Reshaping a minibinder against a four-helix bundle from Dyadobacter

The binder covers a surface made of neighboring helices, a short loop and the extended C-terminal tail of its target, a four-helix bundle protein from Dyadobacter. Aromatic and aliphatic side chains lie there among lysines and arginines. The 90-residue binder meets them with three helices and a short strand.

Target sequence: MRLEDLQIYQMAMKLGEDVWQIISEWSYWDKEAFGKQLIRAADSIAANLAEGFGRYHLKDSLNFCYYSRGSLKETISWLTKACNRNLLSKEKFEELTQLCNTLSIKLNNYIKTLRVPNFTVNK

Starting binder sequence: SLSFSEEEFQALQEKRKMIEKMIREVFAAATGKDVEEDEDDDDDDDDEEEDDKFEEMIKSFSPETRKIVYALMHIRHKVSQLIYAYEDNQ

Folding the sequences together gives this model.
């Protein structure tokens, strides 16, 4: 399986592109004060997935998935602020956060494929 | 693009259970202790402590035993990805 075939990577890349398109319409001031942070968080979702996918040790891959999940939560926070500040319509905000919520569910399921089996070694 | 029958999906689930049993058997042999399967944890919290404990335990195993554990973990991961892909397409 190639990285490009991974559904959560495709969704994360789409989210980054959607955010890019939105902020491209903002004023220079809004880009500087707000847009840079939003796009950095959004693009980090896919970037961390890519970094983890290239790792041999599954624990390393798992840690990068946790970083990716953190970036996803940060992106939702910035999108919420953008909507509250009228930089993002409520309709577009709901569209993007639905994508984020779906991605969060699928990312958690992918994380489960990397985690250690559930068992207890008795002393 | 993969297309699975319900029968193939169930076979993948059985393979994952088999691999998990093999991992438990390697742990039991390497530690000399009982190993019991836990119930699934559906909490969304990260359980880095469990992953850290797993890695700490296998550090005490022989290099050959560690290689076996890692190989089984990689196979389990691949099987789990196929199961996940099927569930995603439902």

Every structure here is computed, and each ranking reflects a predicted shift in binding that nobody has measured. Each mutant carries swaps in the binder and is compared with the current lead, initially the starting design.

1. Glu37 to Pro alters a strand residue that grazes target Asn118 and Phe119, while Glu50 to Gln alters a helix 2 residue salt-bridged to target Arg115. The mutant ranks better and becomes the current lead. Pro37 stays peripheral, Gln50 hydrogen-bonds to target Asn118, and binder Glu36 loses its bond to target Asn122. Less crowding of negative charge may help, but neither swap can be credited alone.

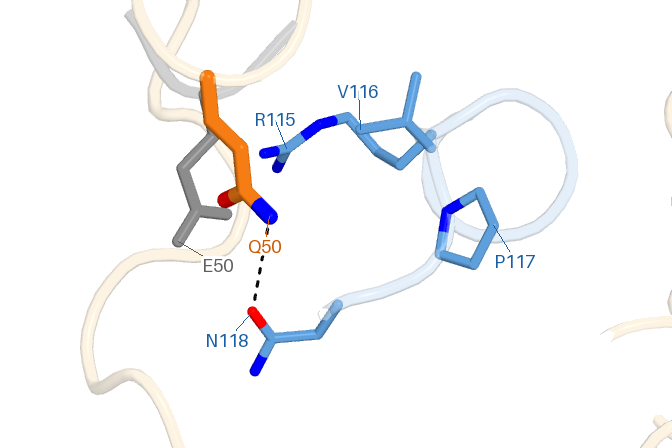
Glu50 to Gln beside target Arg115 and Asn118, with the old side chain gray, the new one orange and target residues blue. Here and below, any dashes link polar atoms that lie close in one sampled model; the text follows the consensus of the predictions, so the two can differ.

2. Glu20 to Leu comes with Asp51 to Gln. In helix 1, Glu20 rests against target Pro117; in helix 2, Asp51 pairs with target Arg115, touches Lys59 and Leu62, and bonds to the Val116 backbone. This pair ranks worse. Leu20 still meets Pro117, but Gln51 retains only Lys59, so the lost salt bridge is a plausible cost.

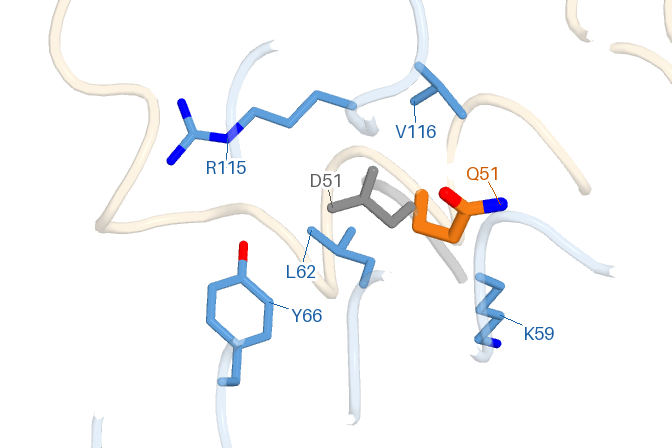
Asp51 to Gln among target Lys59, Leu62, Arg115 and Val116.

3. Asp34 to Glu changes a strand residue whose backbone pairs with target Asn122, and Tyr70 to Thr changes a helix 3 residue lying against target Tyr56 and His57. The ranking is essentially unchanged, and neither swap is kept. Glu34 preserves the pairing, which needs no particular side chain. Thr70 only brushes its neighbors, though new contacts elsewhere may compensate.

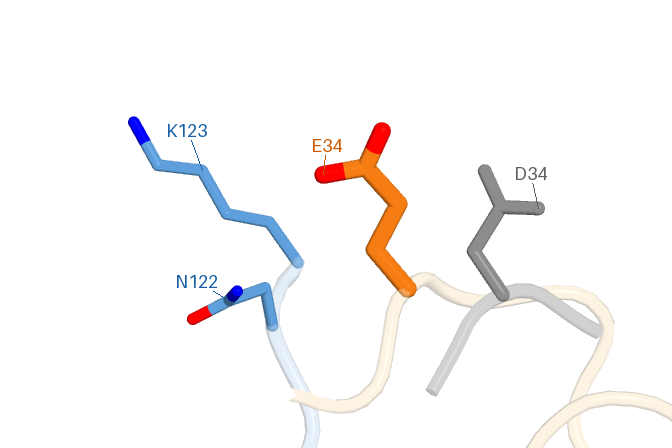
Asp34 to Glu near target Asn122 and Lys123.

4. Tyr70 to Trp and Met73 to Phe both sit in helix 3, where Tyr70 touches target Tyr56 and His57, and Met73 touches target Leu58, Val116 and Pro117. Together they rank worse. Trp70 finds no stable partner, Phe73 loses Leu58, and binder Asp51 gives up contacts too. The larger, rigid rings may fit this space poorly.

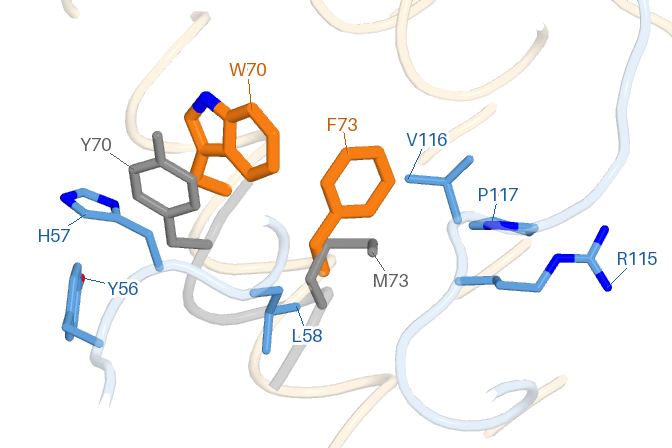
Tyr70 to Trp and Met73 to Phe with target Tyr56, His57, Leu58, Val116 and Pro117.

5. Arg24 to His replaces a helix 1 side chain that leans on target Phe119. The mutant ranks far worse. It cannot be placed reliably on the target, so no contacts explain the drop; perhaps the imidazole ring sits awkwardly beside Phe119.

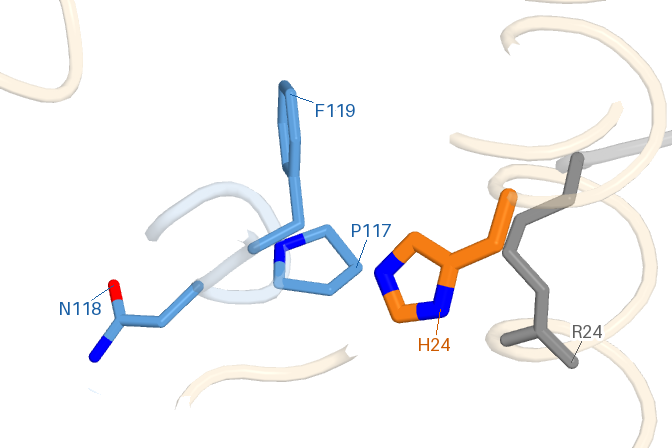
Arg24 to His near target Pro117, Asn118 and Phe119.

6. Glu20 to Arg, next to target Pro117, accompanies Val35 to Phe, at a strand position touching target Phe119 and Val121. The result ranks far worse, with no trustworthy bound arrangement. Phenylalanine might crowd the target's tail, or arginine might suit this basic surface poorly; the effects cannot be separated.

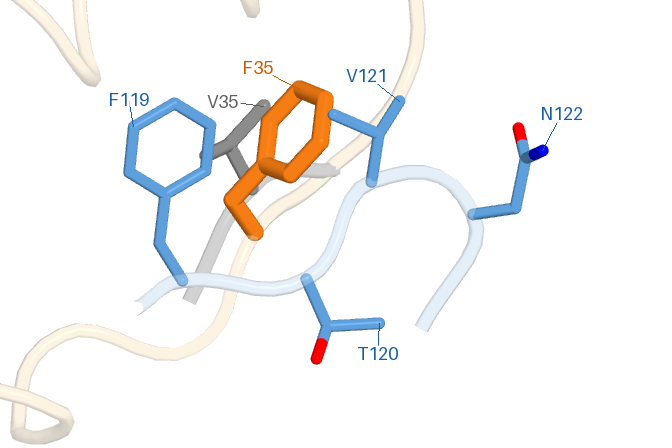
Val35 to Phe, laid onto the earlier design's pose, beside target Phe119 and Val121.

7. Arg24 to Gln changes the helix 1 contact with target Phe119. This mutant ranks better and takes over as the current lead. Gln24 still meets the ring, and binder Asp51 gains a hydrogen bond to target Tyr66, although some tail contacts lapse. Shedding positive charge may help, but histidine's result suggests that shape matters too.

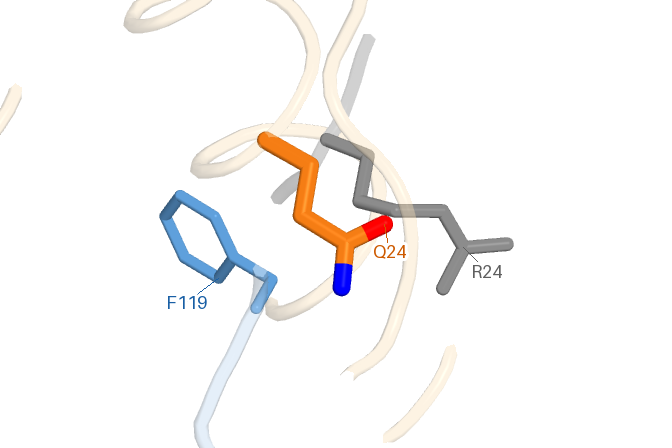
Arg24 to Gln beside target Phe119.

8. Ala85 to Leu enlarges a helix 3 residue in contact with target Met1. It ranks far worse. Leu85 still touches Met1, while binder Glu20 loses target Pro117, binder Glu55 loses target Lys59, and other contacts form. The added bulk may shift how the whole binder sits.

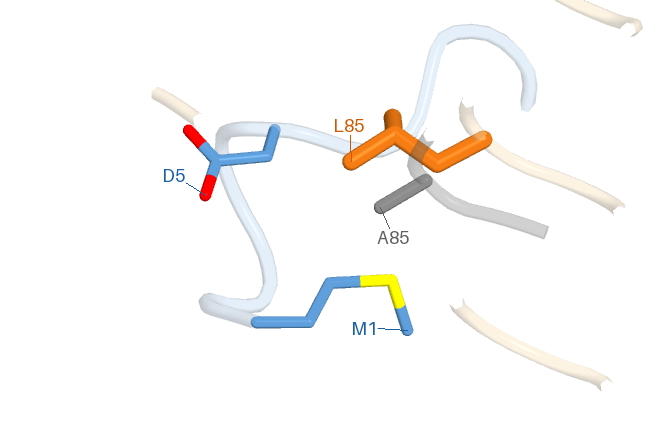
Ala85 to Leu near target Met1 and Asp5.

9. Asp47 to Glu and Asp51 to Ser alter helix 2 acids that each touch target Tyr66 and form a salt bridge with Arg115. The combination ranks worse. Glu47 keeps its bridge and reaches target Leu62 and Ile111, but Ser51 hardly reaches the target. As in mutant 2, losing the carboxylate at 51 is a likely cost, though not an isolated one.

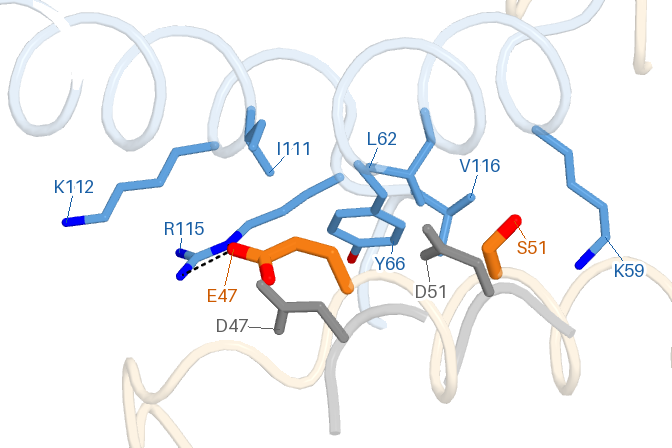
Asp47 to Glu and Asp51 to Ser among target Leu62, Tyr66, Ile111 and Arg115.

10. Asp47 to Ser acts alone on that acid beside target Tyr66 and Arg115. Against the current lead, it ranks far worse. Ser47 trades the salt bridge for a hydrogen bond and leaves Tyr66, and binder Asp51 loses its own bond to Tyr66. Disturbing this network may matter more than removing the charge.

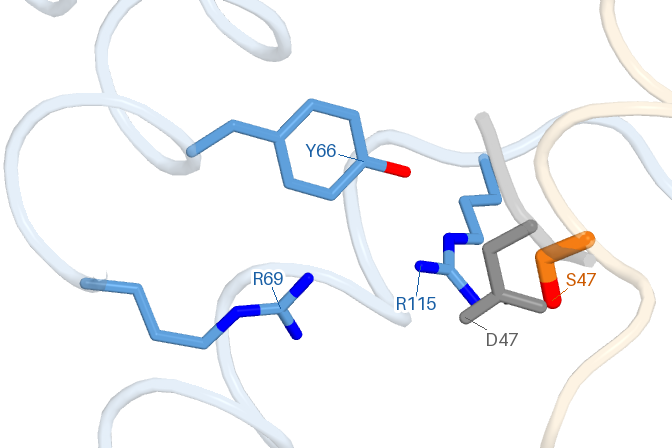
Asp47 to Ser with target Tyr66, Arg69 and Arg115.

11. Glu20 to Gly removes the side chain against target Pro117, and Met57 to Leu alters helix 2 where it meets target Val121. This mutant ranks far worse. Both new residues merely skim their partners. Looser packing along the tail could be responsible, as could glycine's tendency to destabilize helices.

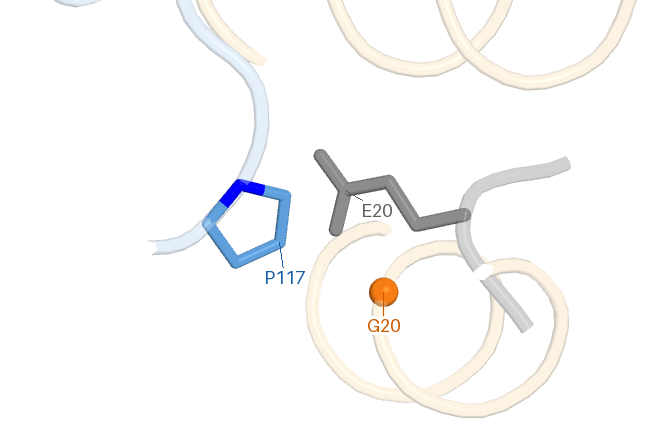
Glu20 to Gly beside target Pro117.

12. Tyr70 to Met replaces the helix 3 ring that now rests on target His57. The swap ranks far worse. Met70 keeps that contact, while binder Asp38 slips off target Phe119. Since threonine is tolerated here in mutant 3, the contacts offer no clear explanation.

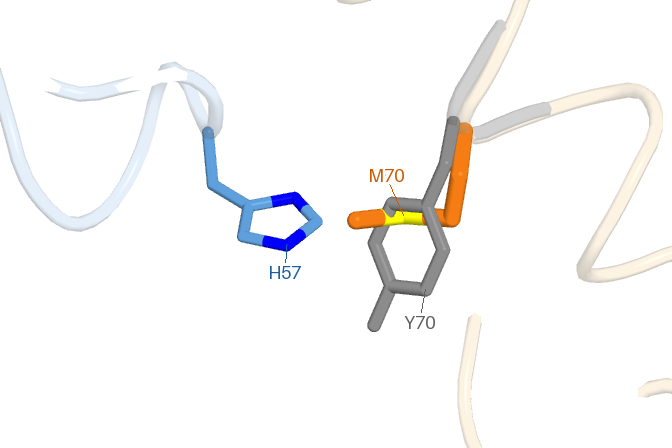
Tyr70 to Met beside target His57.

13. Asp52 to Thr changes a helix 2 acid salt-bridged to target Lys59. The design ranks far worse. Thr52 has no lasting partner, and the binder's Glu48 and Met73 lose target Tyr66 and Leu58, respectively. The charge pair probably helps hold this region in place.

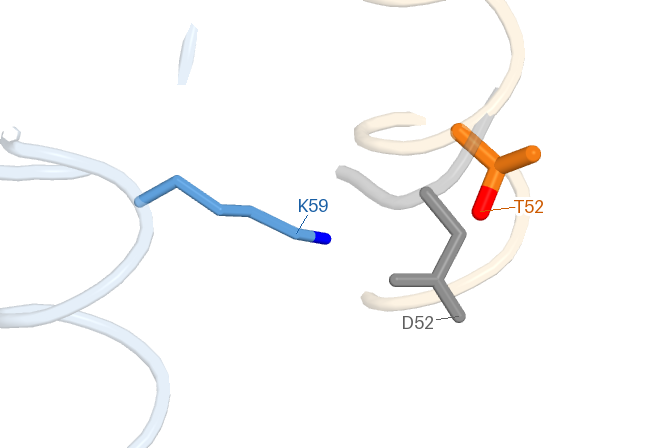
Asp52 to Thr beside target Lys59.

14. Asp38 to Glu lengthens a loop residue against target Asn118 and Phe119, while Tyr84 to Phe trims a helix 3 residue touching target Leu6, Asn109, Tyr110 and Thr113. The pair ranks worse. Glu38 adds contact with target Thr120, Phe84 loses Leu6, and binder His74 loses its bond to the target's Tyr56 backbone. The missing hydroxyl may be the cost.

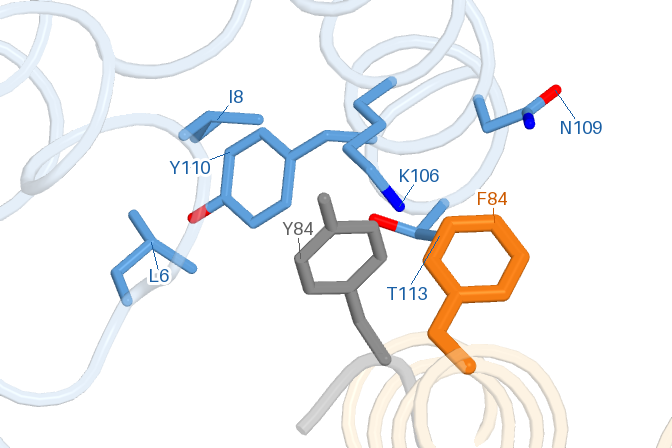
Tyr84 to Phe among target Leu6, Asn109, Tyr110 and Thr113.

15. Asp38 to Glu, beside target Asn118 and Phe119, now accompanies His77 to Lys in helix 3, where histidine touches target Leu58 and Leu114 and hydrogen-bonds to Ser61. This mutant ranks far better and becomes the current lead. Glu38 bonds to target Thr120. Lys77 leaves Leu114, keeps Leu58 and Ser61, and bonds to the backbone of target Arg55 and Tyr56. Its long chain and ammonium tip plausibly suit that loop's carbonyls, although neither swap is tested alone.

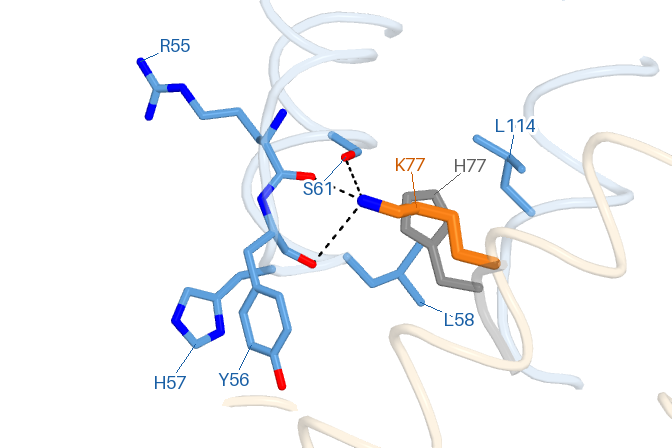
His77 to Lys among target Arg55, Tyr56, Leu58 and Ser61.

16. Asp47 to Ala removes a helix 2 carboxylate paired with target Arg115. The mutant ranks about level and is not carried forward. Ala47 retains the backbone hydrogen bond and packing with Arg115, and binder Gln50 gains bonds to target Arg115 and Asn118. That compensation, or the changed lead, may explain the contrast with serine.

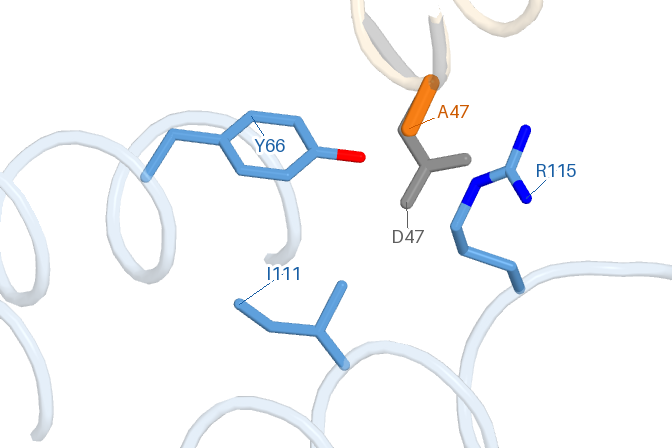
Asp47 to Ala with target Tyr66, Ile111 and Arg115.

17. Gln24 to Pro alters the helix 1 neighbor of target Phe119. The ranking hardly moves, so glutamine stays. Pro24 maintains the contact, and binder Ile23 and Met73 replace binder Phe54 against target Val116. Proline often strains helices, but its nonpolar ring may fit well enough here to offset that.

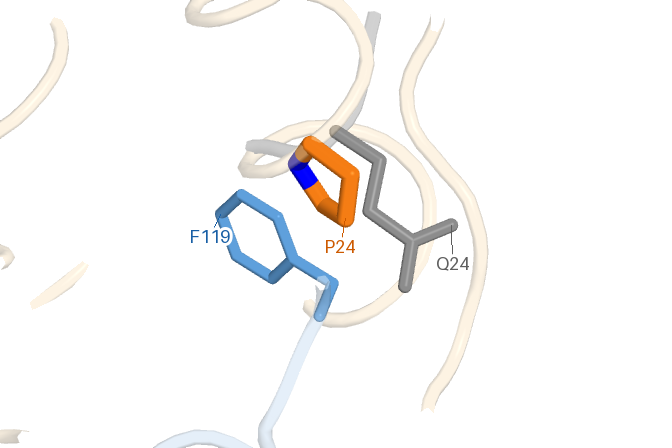
Gln24 to Pro beside target Phe119.

The best design is mutant 15, which carries Glu37 to Pro, Glu50 to Gln, Arg24 to Gln, Asp38 to Glu and His77 to Lys. It ranks far better than the start in predicted binding, and its interface is modelled with confidence.

Final binder sequence: SLSFSEEEFQALQEKRKMIEKMIQEVFAAATGKDVEPEEDDDDDDDDEEQDDKFEEMIKSFSPETRKIVYALMHIRKKVSQLIYAYEDNQ

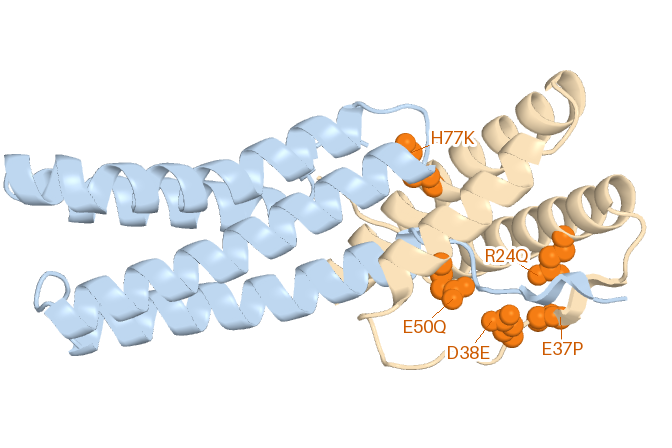
The final complex, with the target pale blue, the binder pale orange and side chains that differ from the start as orange spheres.

Along the target's tail, the predictions favor backbone pairing through binder positions 34, 36 and 38, with binder Ile23, Phe27, Val35 and Phe54 giving target Phe119 a nonpolar surround. At binder position 24, they prefer glutamine or proline to arginine and strongly disfavor histidine.

In helix 2, they favor acids at binder positions 52 and probably 51, facing target Lys59 and Arg115. In helix 3, they favor a small residue at 85 and probably tyrosine at 84. Lysine at 77, reaching the backbone of the target's loop, is favored in combination with binder Glu38.

The swaps to avoid in the binder include leucine at 85, methionine at 70, threonine at 52 and serine at 47, although the final design tolerates alanine there. Larger rings at 35, 70 and 73 and replacements for Glu20 or Met57 also look unfavorable, but that evidence comes only from paired swaps.